The target, the polar-differentiation response regulator DivK: MIENKLVIAVVDDDSRLLESMEDLLESTGYMARCFSSPVSLLTRGLGGIDLVITDIGMPDINGFELREIVQEVRPDIPVFLITGRHEIADQERAQGITGFFRKPFDGQALLAAIGEALHKRRMEGGHEN

The starting binder, an antibody Fv: VH: QITLKESGPTLVKPTQTLTLTCTFSGFSFSTSTVKISWIRQPPGKALEWLASIYFFDIKLNNPSLKSRLTVTKDTSKNQVVLTMTNMDPVDTATYYCARVPLNSQQKRSPDIWGQGTLVTVSS VL: DIQMTQSPSSLSTSVGDRVTITCRASQDISNKLAWYQQKPGKAPKLLIYAASSLESGVASRFSGSGSGTDFTFTISSLQPEDVATYFCQQRHNGTKTFGQGTKLEIK

A model of the two together, with the target as the first chain:
């Protein structure tokens, strides 16, 4: 029996970051789906998405707002926040969030957190597909 | 310049299906990151959220009513349609549609409402 | 399901008085609470969002405070045009819940 690869959506308006993230995730055995904006992810829809990684500092819908939308419509999907900004307001709002990472981030730490979140989701939500 | 208007029957008999249309202008699902919510208010009672439809075609229904509710949109016409089956006199209420912004400023609250339409369920 | 308990249910007071209305959530909703004004025969009007942020075009005599489970709405000096029903609304989860409302009248 062959399992499908787990799908990780990556949302960032920096195309170079998206390429680096795709390479990292796919080398680890995940399928990466990259989006240049929250709107493009939401328009594609959340079907078949197992985890979302999103930048915070994006125009229109920011990463915190994207996290709220995903939590509202698909609470089973973990959402990780990443930021390159040093704004005090973002740091204070993110305080206590377990899926929060600053750029540049440690790729091994990120992959470990992804694995833990996906394992936890599988145990709590049961098996589907 | 942003407006919403509810249209549909004002009198419905018990067991019939209610269909209401929300027509809006000054924004569209193609130009705005919003959702449209249907909310009702029985005379003299609290407001009750019924359903929402997002610009990206996701829908949420009030769990207590979910089997009775269908919400659809027509982006080209700037319309959202609510269908509610098996109407009962307790469903007599003013029905509103409202815009909910999804973008920055932490404002995820209905900010612009239609004028409302009273729907009476009586034989 | 998040219950919103609003008090008082009605209030009669004089022009110029300070008005205080409270909402309590059955669980922590952070700052995800809004306050509305509704005049008879009219649609609700958003006054306060995110617990304390004043909506554009709303008079500065209106204010909100609180976080977590306990929230307060205040009119610093009641005006005749403030006669209305006021209610809170939580947005913490997808099931939006409204307070029962406070009917405000002038003596």

The site on DivK centered on a helical stretch bearing Glu65, Glu68, Ile69, Gln71, Glu72 and Val73, along with loop residues Asp60 and Ile61 and the helical Val39, Leu42, Thr43 and Arg93. Binder residues are marked HC (heavy chain) or LC (light chain), and unmarked ones belong to the target. Numbering runs sequentially along each chain and follows no antibody scheme. All the structures and outcomes here were computed, and none was measured in an experiment. Each design was compared with the reference, meaning the best design up to that point, initially the starting Fv.

The first design combined HC Leu60 to Val in CDR-H2 with HC Arg108 to Lys in CDR-H3. The leucine had rested against Glu72, and the arginine had formed a salt bridge with Glu68. The predicted result was a large loss of binding. No reliable bound structure emerged, and this design alone could not show which swap was responsible.

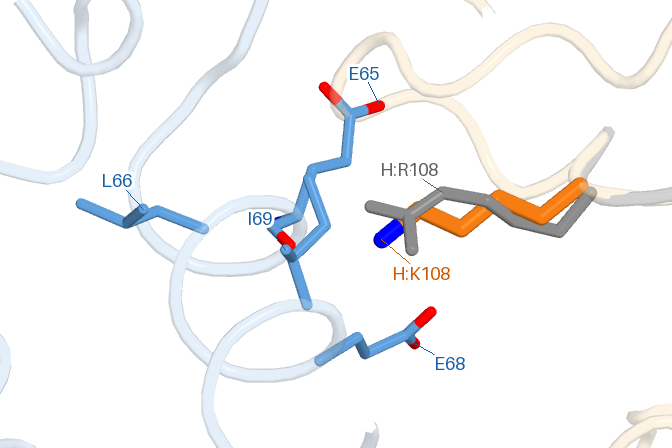
HC Arg108 to Lys overlaid on the reference pose, with the old side chain in gray, the new one in orange, and target Glu65, Leu66, Glu68 and Ile69 in blue. Each close-up shows one of several predicted models, with close polar atoms joined by dashes; the discussion ignores those that don't recur across predictions.

Next came HC Arg108 to Lys alone, changing only that partner of Glu68. This variant also lost much of its predicted affinity and could not be placed with confidence. Keeping the positive charge was therefore not enough. Lysine may have lacked the broad, flat surface that arginine can present to a helix.

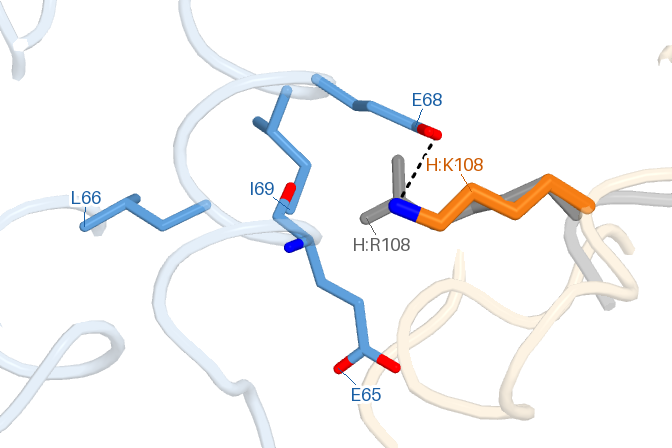
HC Arg108 to Lys beside target Glu65, Leu66, Glu68 and Ile69.

HC Lys35 to Arg made the opposite exchange in CDR-H1, where the lysine had been salt-bridged to Glu72. With this swap, computed affinity fell steeply. There was no trustworthy pose to inspect, but the larger guanidinium group may not have fitted where lysine's compact amine did.

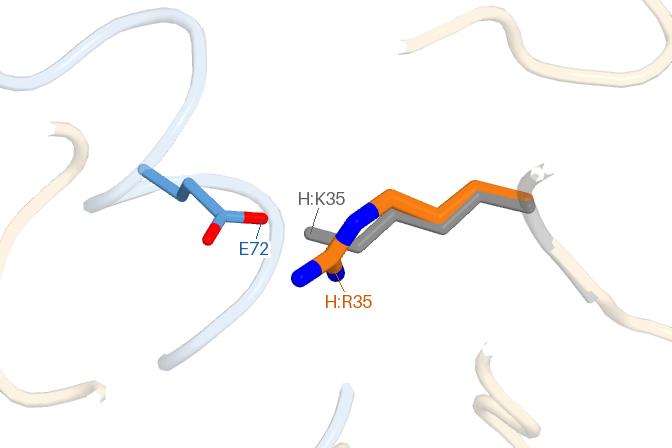
HC Lys35 to Arg overlaid on the reference pose, with target Glu72.

HC Tyr54 to Trp altered a CDR-H2 residue that had hydrogen-bonded to Glu72 and leaned on Val73. The swap was predicted to hinder binding, and the binder's placement became uncertain. Tryptophan is bulkier and has its hydrogen-bond donor in a different place, so it probably could not reproduce tyrosine's fit.

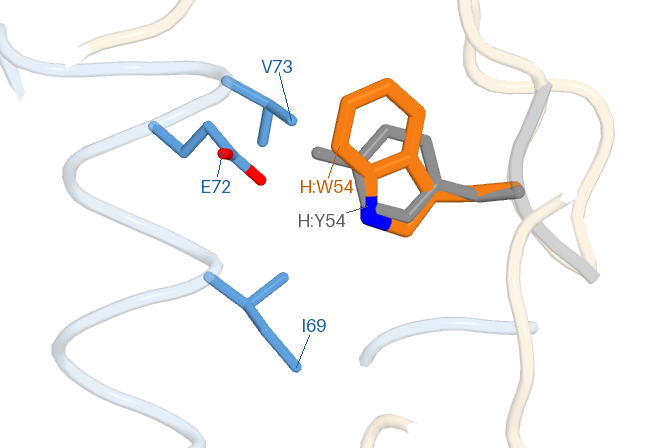
HC Tyr54 to Trp overlaid on the reference pose, with target Ile69, Glu72 and Val73.

HC Gln105 to Gly removed a CDR-H3 side chain that had only grazed Glu65. It left the Fv a stronger predicted binder, and this design became the reference. The glycine backbone hydrogen-bonded to Glu65, while HC Arg108 gained packing against Glu68. Glycine's small size and conformational freedom likely let the loop settle closer to the helix.

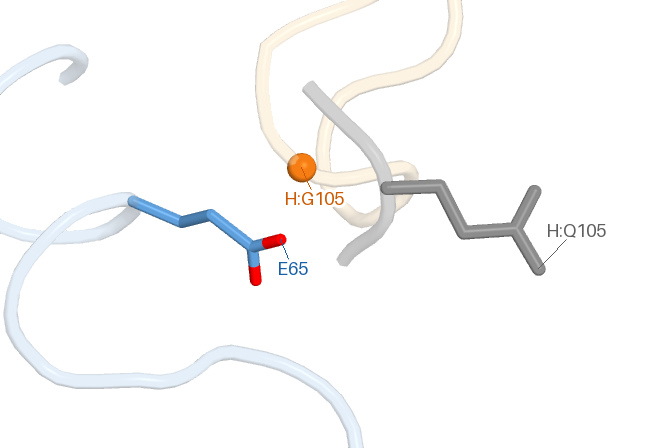
HC Gln105 to Gly beside target Glu65.

HC Tyr54 to Leu put an aliphatic side chain in place of the ring that had engaged Glu72 and Val73. In the prediction, it looked like a far worse binder than the reference, with no dependable pose. Leucine is hydrophobic enough for a valine neighbor, but its side chain cannot hydrogen-bond to glutamate. Together with the tryptophan result, this suggested that tyrosine's shape and hydroxyl suited the spot.

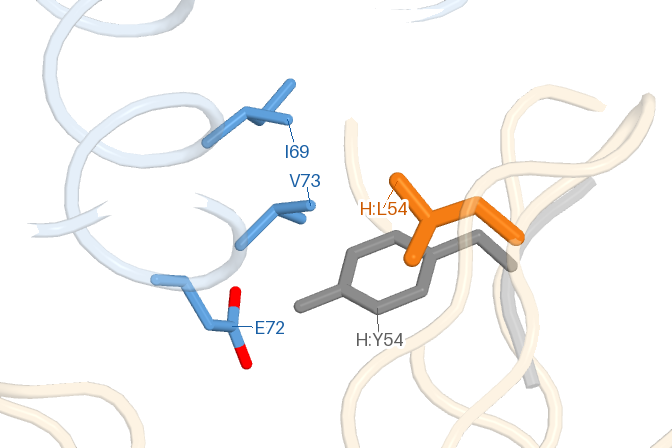
HC Tyr54 to Leu beside target Ile69, Glu72 and Val73.

HC Asn103 to Leu changed a CDR-H3 residue that hydrogen-bonded to Asp60 in the reference. The computed result was a severe loss of binding, and the complex was left poorly defined. Leucine is roughly asparagine's shape, so losing the polar amide beside Asp60 was a plausible cause.

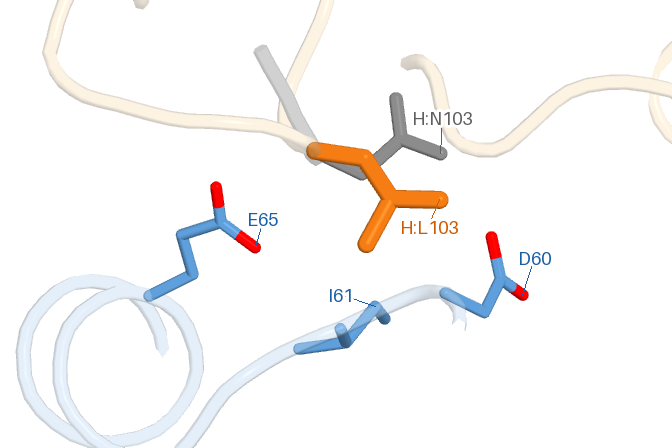
HC Asn103 to Leu overlaid on the reference pose, with target Asp60, Ile61 and Glu65.

HC Asn103 to Glu replaced the same partner of Asp60 with a longer, charged side chain. The variant lost a great deal of modelled affinity and gave no convincing pose. Like leucine, glutamate lacks a side-chain hydrogen-bond donor, and it may also have been repelled by Asp60 and Glu65.

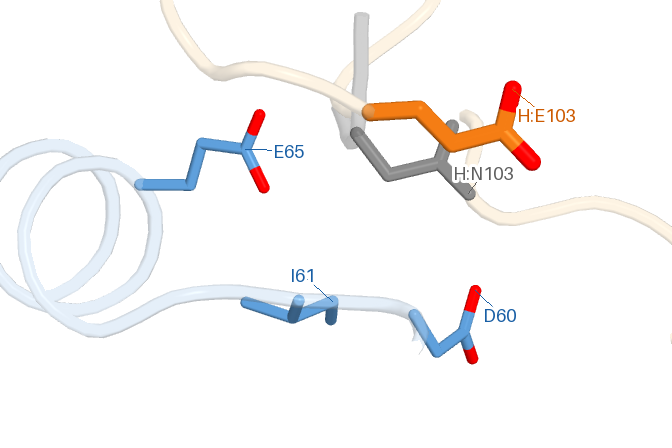
HC Asn103 to Glu overlaid on the reference pose, with target Asp60, Ile61 and Glu65.

Another design paired HC Ser104 to Trp with HC Gln106 to Leu. The serine had lightly brushed Glu65, as the glutamine had Arg93. With both swaps made, predicted affinity dropped sharply, and no new contacts could be trusted. Added hydrophobic bulk may have suited these charged neighbors poorly, though the effects of the two swaps could not be separated.

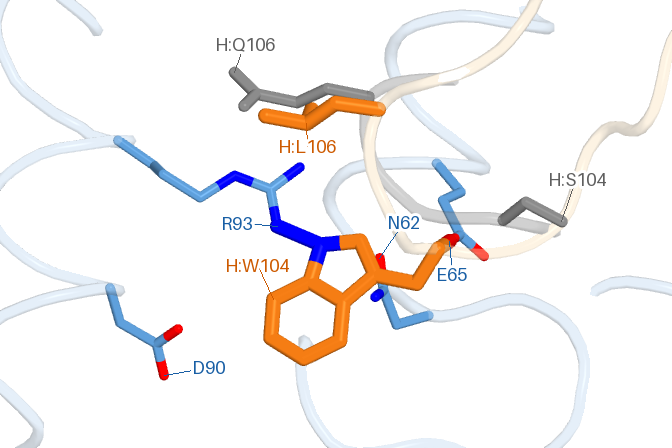
HC Ser104 to Trp and HC Gln106 to Leu, with target Asn62, Glu65, Asp90 and Arg93.

LC Lys32 to Ile changed a CDR-L1 residue in marginal contact with Glu68 and Gln71. It was computed to be about neutral for binding, and the reference stayed unchanged. The isoleucine made no lasting target contact, while elsewhere HC Thr33 picked up a hydrogen bond to Asp60. The lysine had apparently contributed little, despite the nearby acid.

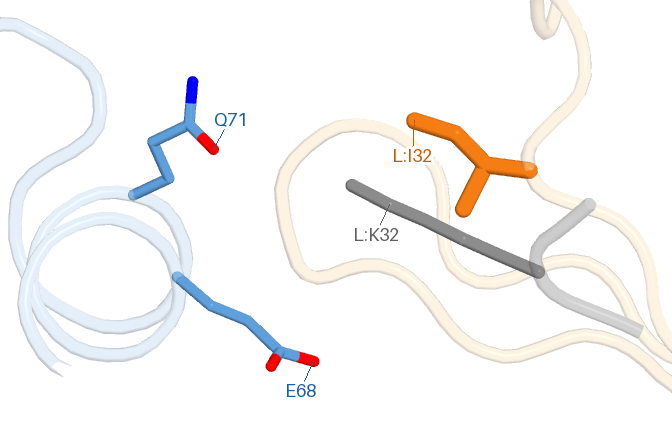
LC Lys32 to Ile beside target Glu68 and Gln71.

HC Arg108 to Tyr was then combined with LC Lys32 to Tyr. In the reference, the arginine lay against Glu68 and formed salt bridges with Glu68 and Glu72, while the lysine just reached Glu68 and Gln71. The pair left the Fv a stronger binder in the model, and both swaps were carried forward.

HC Tyr108 packed against Glu68 and Ile69 and hydrogen-bonded to the backbone of Glu65 and Ile69. LC Tyr32 met Glu68 through both packing and a hydrogen bond, and LC Asn93 came to rest on Pro75. Covering the helix with rings may have outweighed the lost salt bridges, but neither swap was tested alone, so the credit went to the pair.

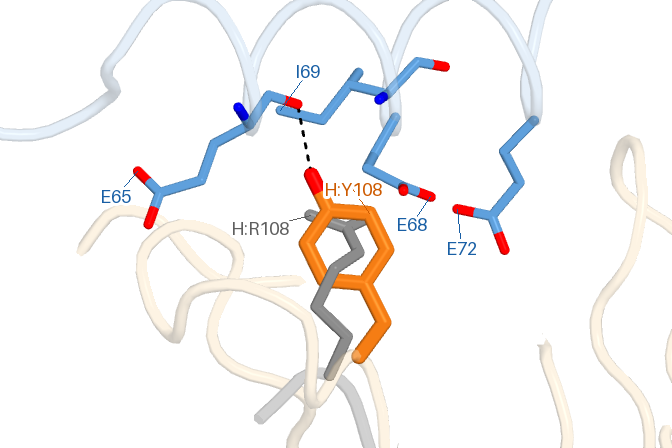
HC Arg108 to Tyr beside target Glu65, Glu68, Ile69 and Glu72.

HC Gln106 to Arg replaced a glutamine that by now sat against Arg93. The modelled variant looked like a worse binder than the reference. The new arginine still touched Arg93, but brought like charges close together, a likely source of repulsion. LC Arg91 gained a salt bridge with Glu72, while HC Tyr108 lost its bond to the Glu65 backbone and LC Asn93 left Pro75.

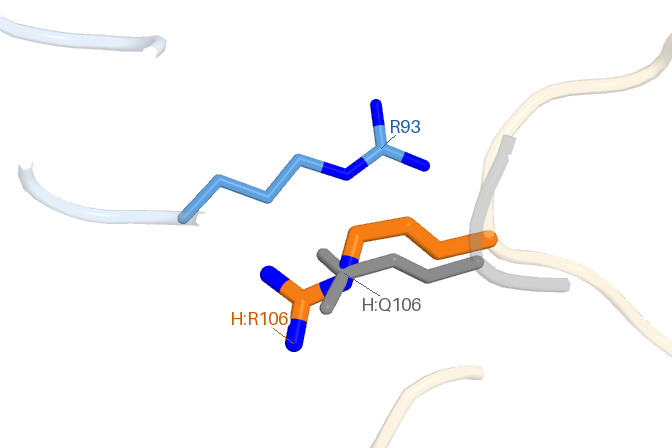
HC Gln106 to Arg beside target Arg93.

HC Leu102 to Met came together with LC Asn93 to Asp, at positions that had contacted Ile69 and Pro75, respectively. The expected result was a major loss of binding, and no credible pose was found. A more flexible side chain at Ile69 or an extra negative charge near an acidic site could have been responsible, but there were no contacts to settle it.

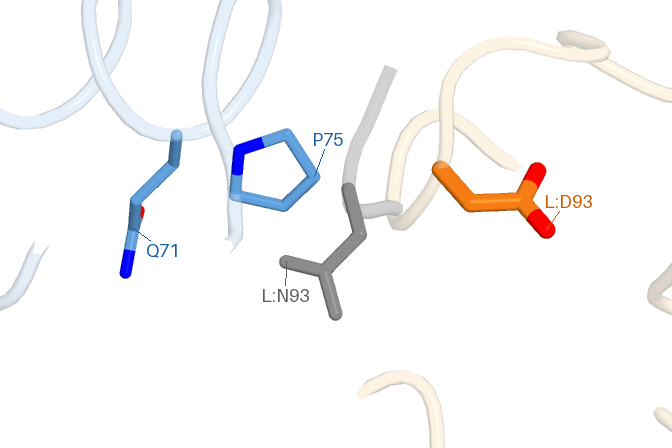
LC Asn93 to Asp overlaid on the reference pose, with target Gln71 and Pro75.

HC Gln106 to Ile exchanged the glutamine resting on Arg93 for a branched hydrophobic residue. This variant lost predicted affinity. The isoleucine held no consistent contact with the target, and LC Asn93 again parted from Pro75. Glutamine probably did better than either isoleucine or arginine because it could reach Arg93 without bringing a positive charge.

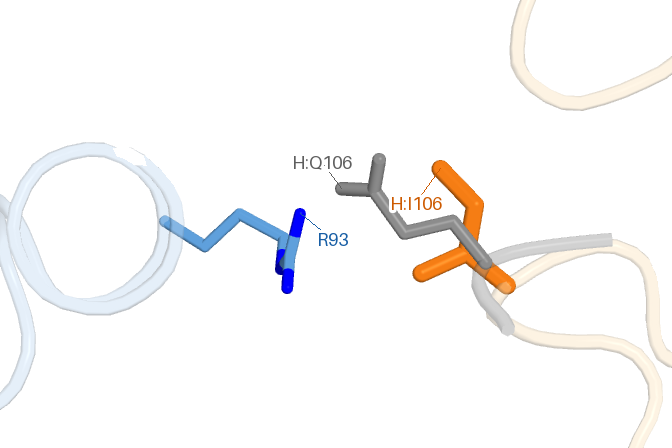
HC Gln106 to Ile beside target Arg93.

HC Thr33 to Arg changed a CDR-H1 residue that had hydrogen-bonded to Asp60 and touched Ile61. With this swap, computed affinity climbed, and the design became the reference. The arginine formed a salt bridge with Asp60 and lay along both Asp60 and Ile61. HC Asn103 shifted its hydrogen bond from the side chain of Asp60 to its backbone. Arginine likely helped by adding a complementary charge while preserving the packing.

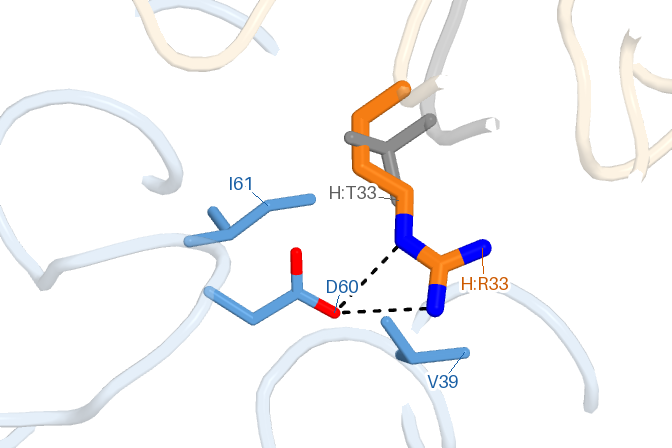
HC Thr33 to Arg beside target Val39, Asp60 and Ile61.

HC Tyr108 to Phe removed the hydroxyl from a residue that, in the current reference, contacted Glu68, Ile69 and Glu72 and hydrogen-bonded to Glu72. The swap was predicted to help binding and was kept. The phenylalanine lay across Glu65, Glu68 and Ile69, although Glu72 also lost its contact with HC Leu60 and its salt bridge with LC Lys96. Flat packing surface seemed to matter more here than charge or hydrogen bonding, which would also explain why lysine had fared worse than arginine.

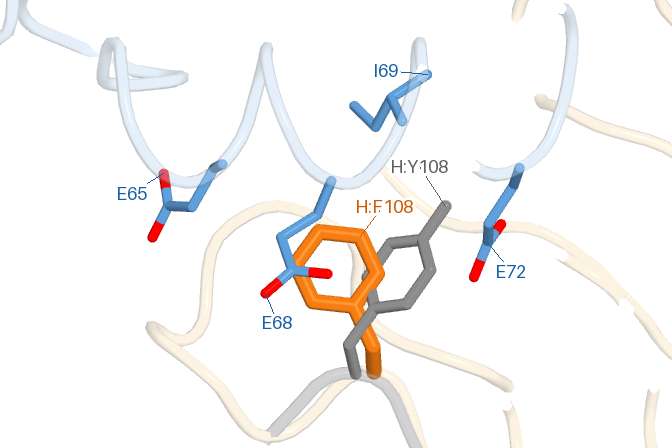
HC Tyr108 to Phe beside target Glu65, Glu68, Ile69 and Glu72.

That design was the best overall and was predicted to bind far better than the start. Its net changes were HC Thr33 to Arg, HC Gln105 to Gly, HC Arg108 to Phe and LC Lys32 to Tyr.

Its sequence: VH: QITLKESGPTLVKPTQTLTLTCTFSGFSFSTSRVKISWIRQPPGKALEWLASIYFFDIKLNNPSLKSRLTVTKDTSKNQVVLTMTNMDPVDTATYYCARVPLNSGQKFSPDIWGQGTLVTVSS VL: DIQMTQSPSSLSTSVGDRVTITCRASQDISNYLAWYQQKPGKAPKLLIYAASSLESGVASRFSGSGSGTDFTFTISSLQPEDVATYFCQQRHNGTKTFGQGTKLEIK

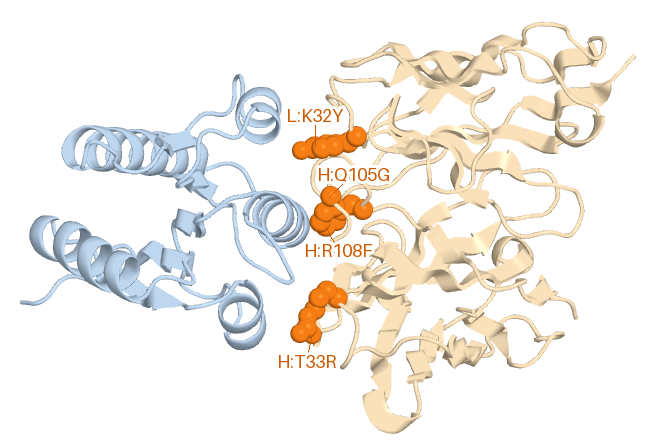
The whole final complex, with DivK in pale blue, the binder in pale orange and the side chains that differ from the start as orange spheres.

For a binder to this face of DivK, the predictions favored positive charges at particular spots: HC Arg33 against Asp60 and HC Lys35 against Glu72. LC Arg91 also paired with Glu68, though it was never varied. Over Glu65, Glu68 and Ile69 they preferred an uncharged ring, HC Phe108. It was accompanied by LC Tyr32, which in the final model touched Glu68 and hydrogen-bonded to Gln71, but whose separate contribution remained unknown.

They also favored neutral hydrogen-bonding groups, with HC Tyr54 at Glu72, HC Asn103 at Asp60 and the HC Gly105 backbone at Glu65, along with glutamine at HC position 106 near Arg93. Hydrophobic contact came from HC Phe55 on Val39 and Ile61, HC Phe56 on Leu42 and Ile69, HC Ile58 on Val73 and HC Leu102 on Ile69, none of them tested individually.

The predictions argued against arginine or isoleucine at HC position 106, leucine or glutamate at HC position 103, and tryptophan or leucine at HC position 54. They also argued against treating lysine and arginine as interchangeable: at HC positions 35 and 108, that exchange preserved the charge yet sharply weakened predicted binding.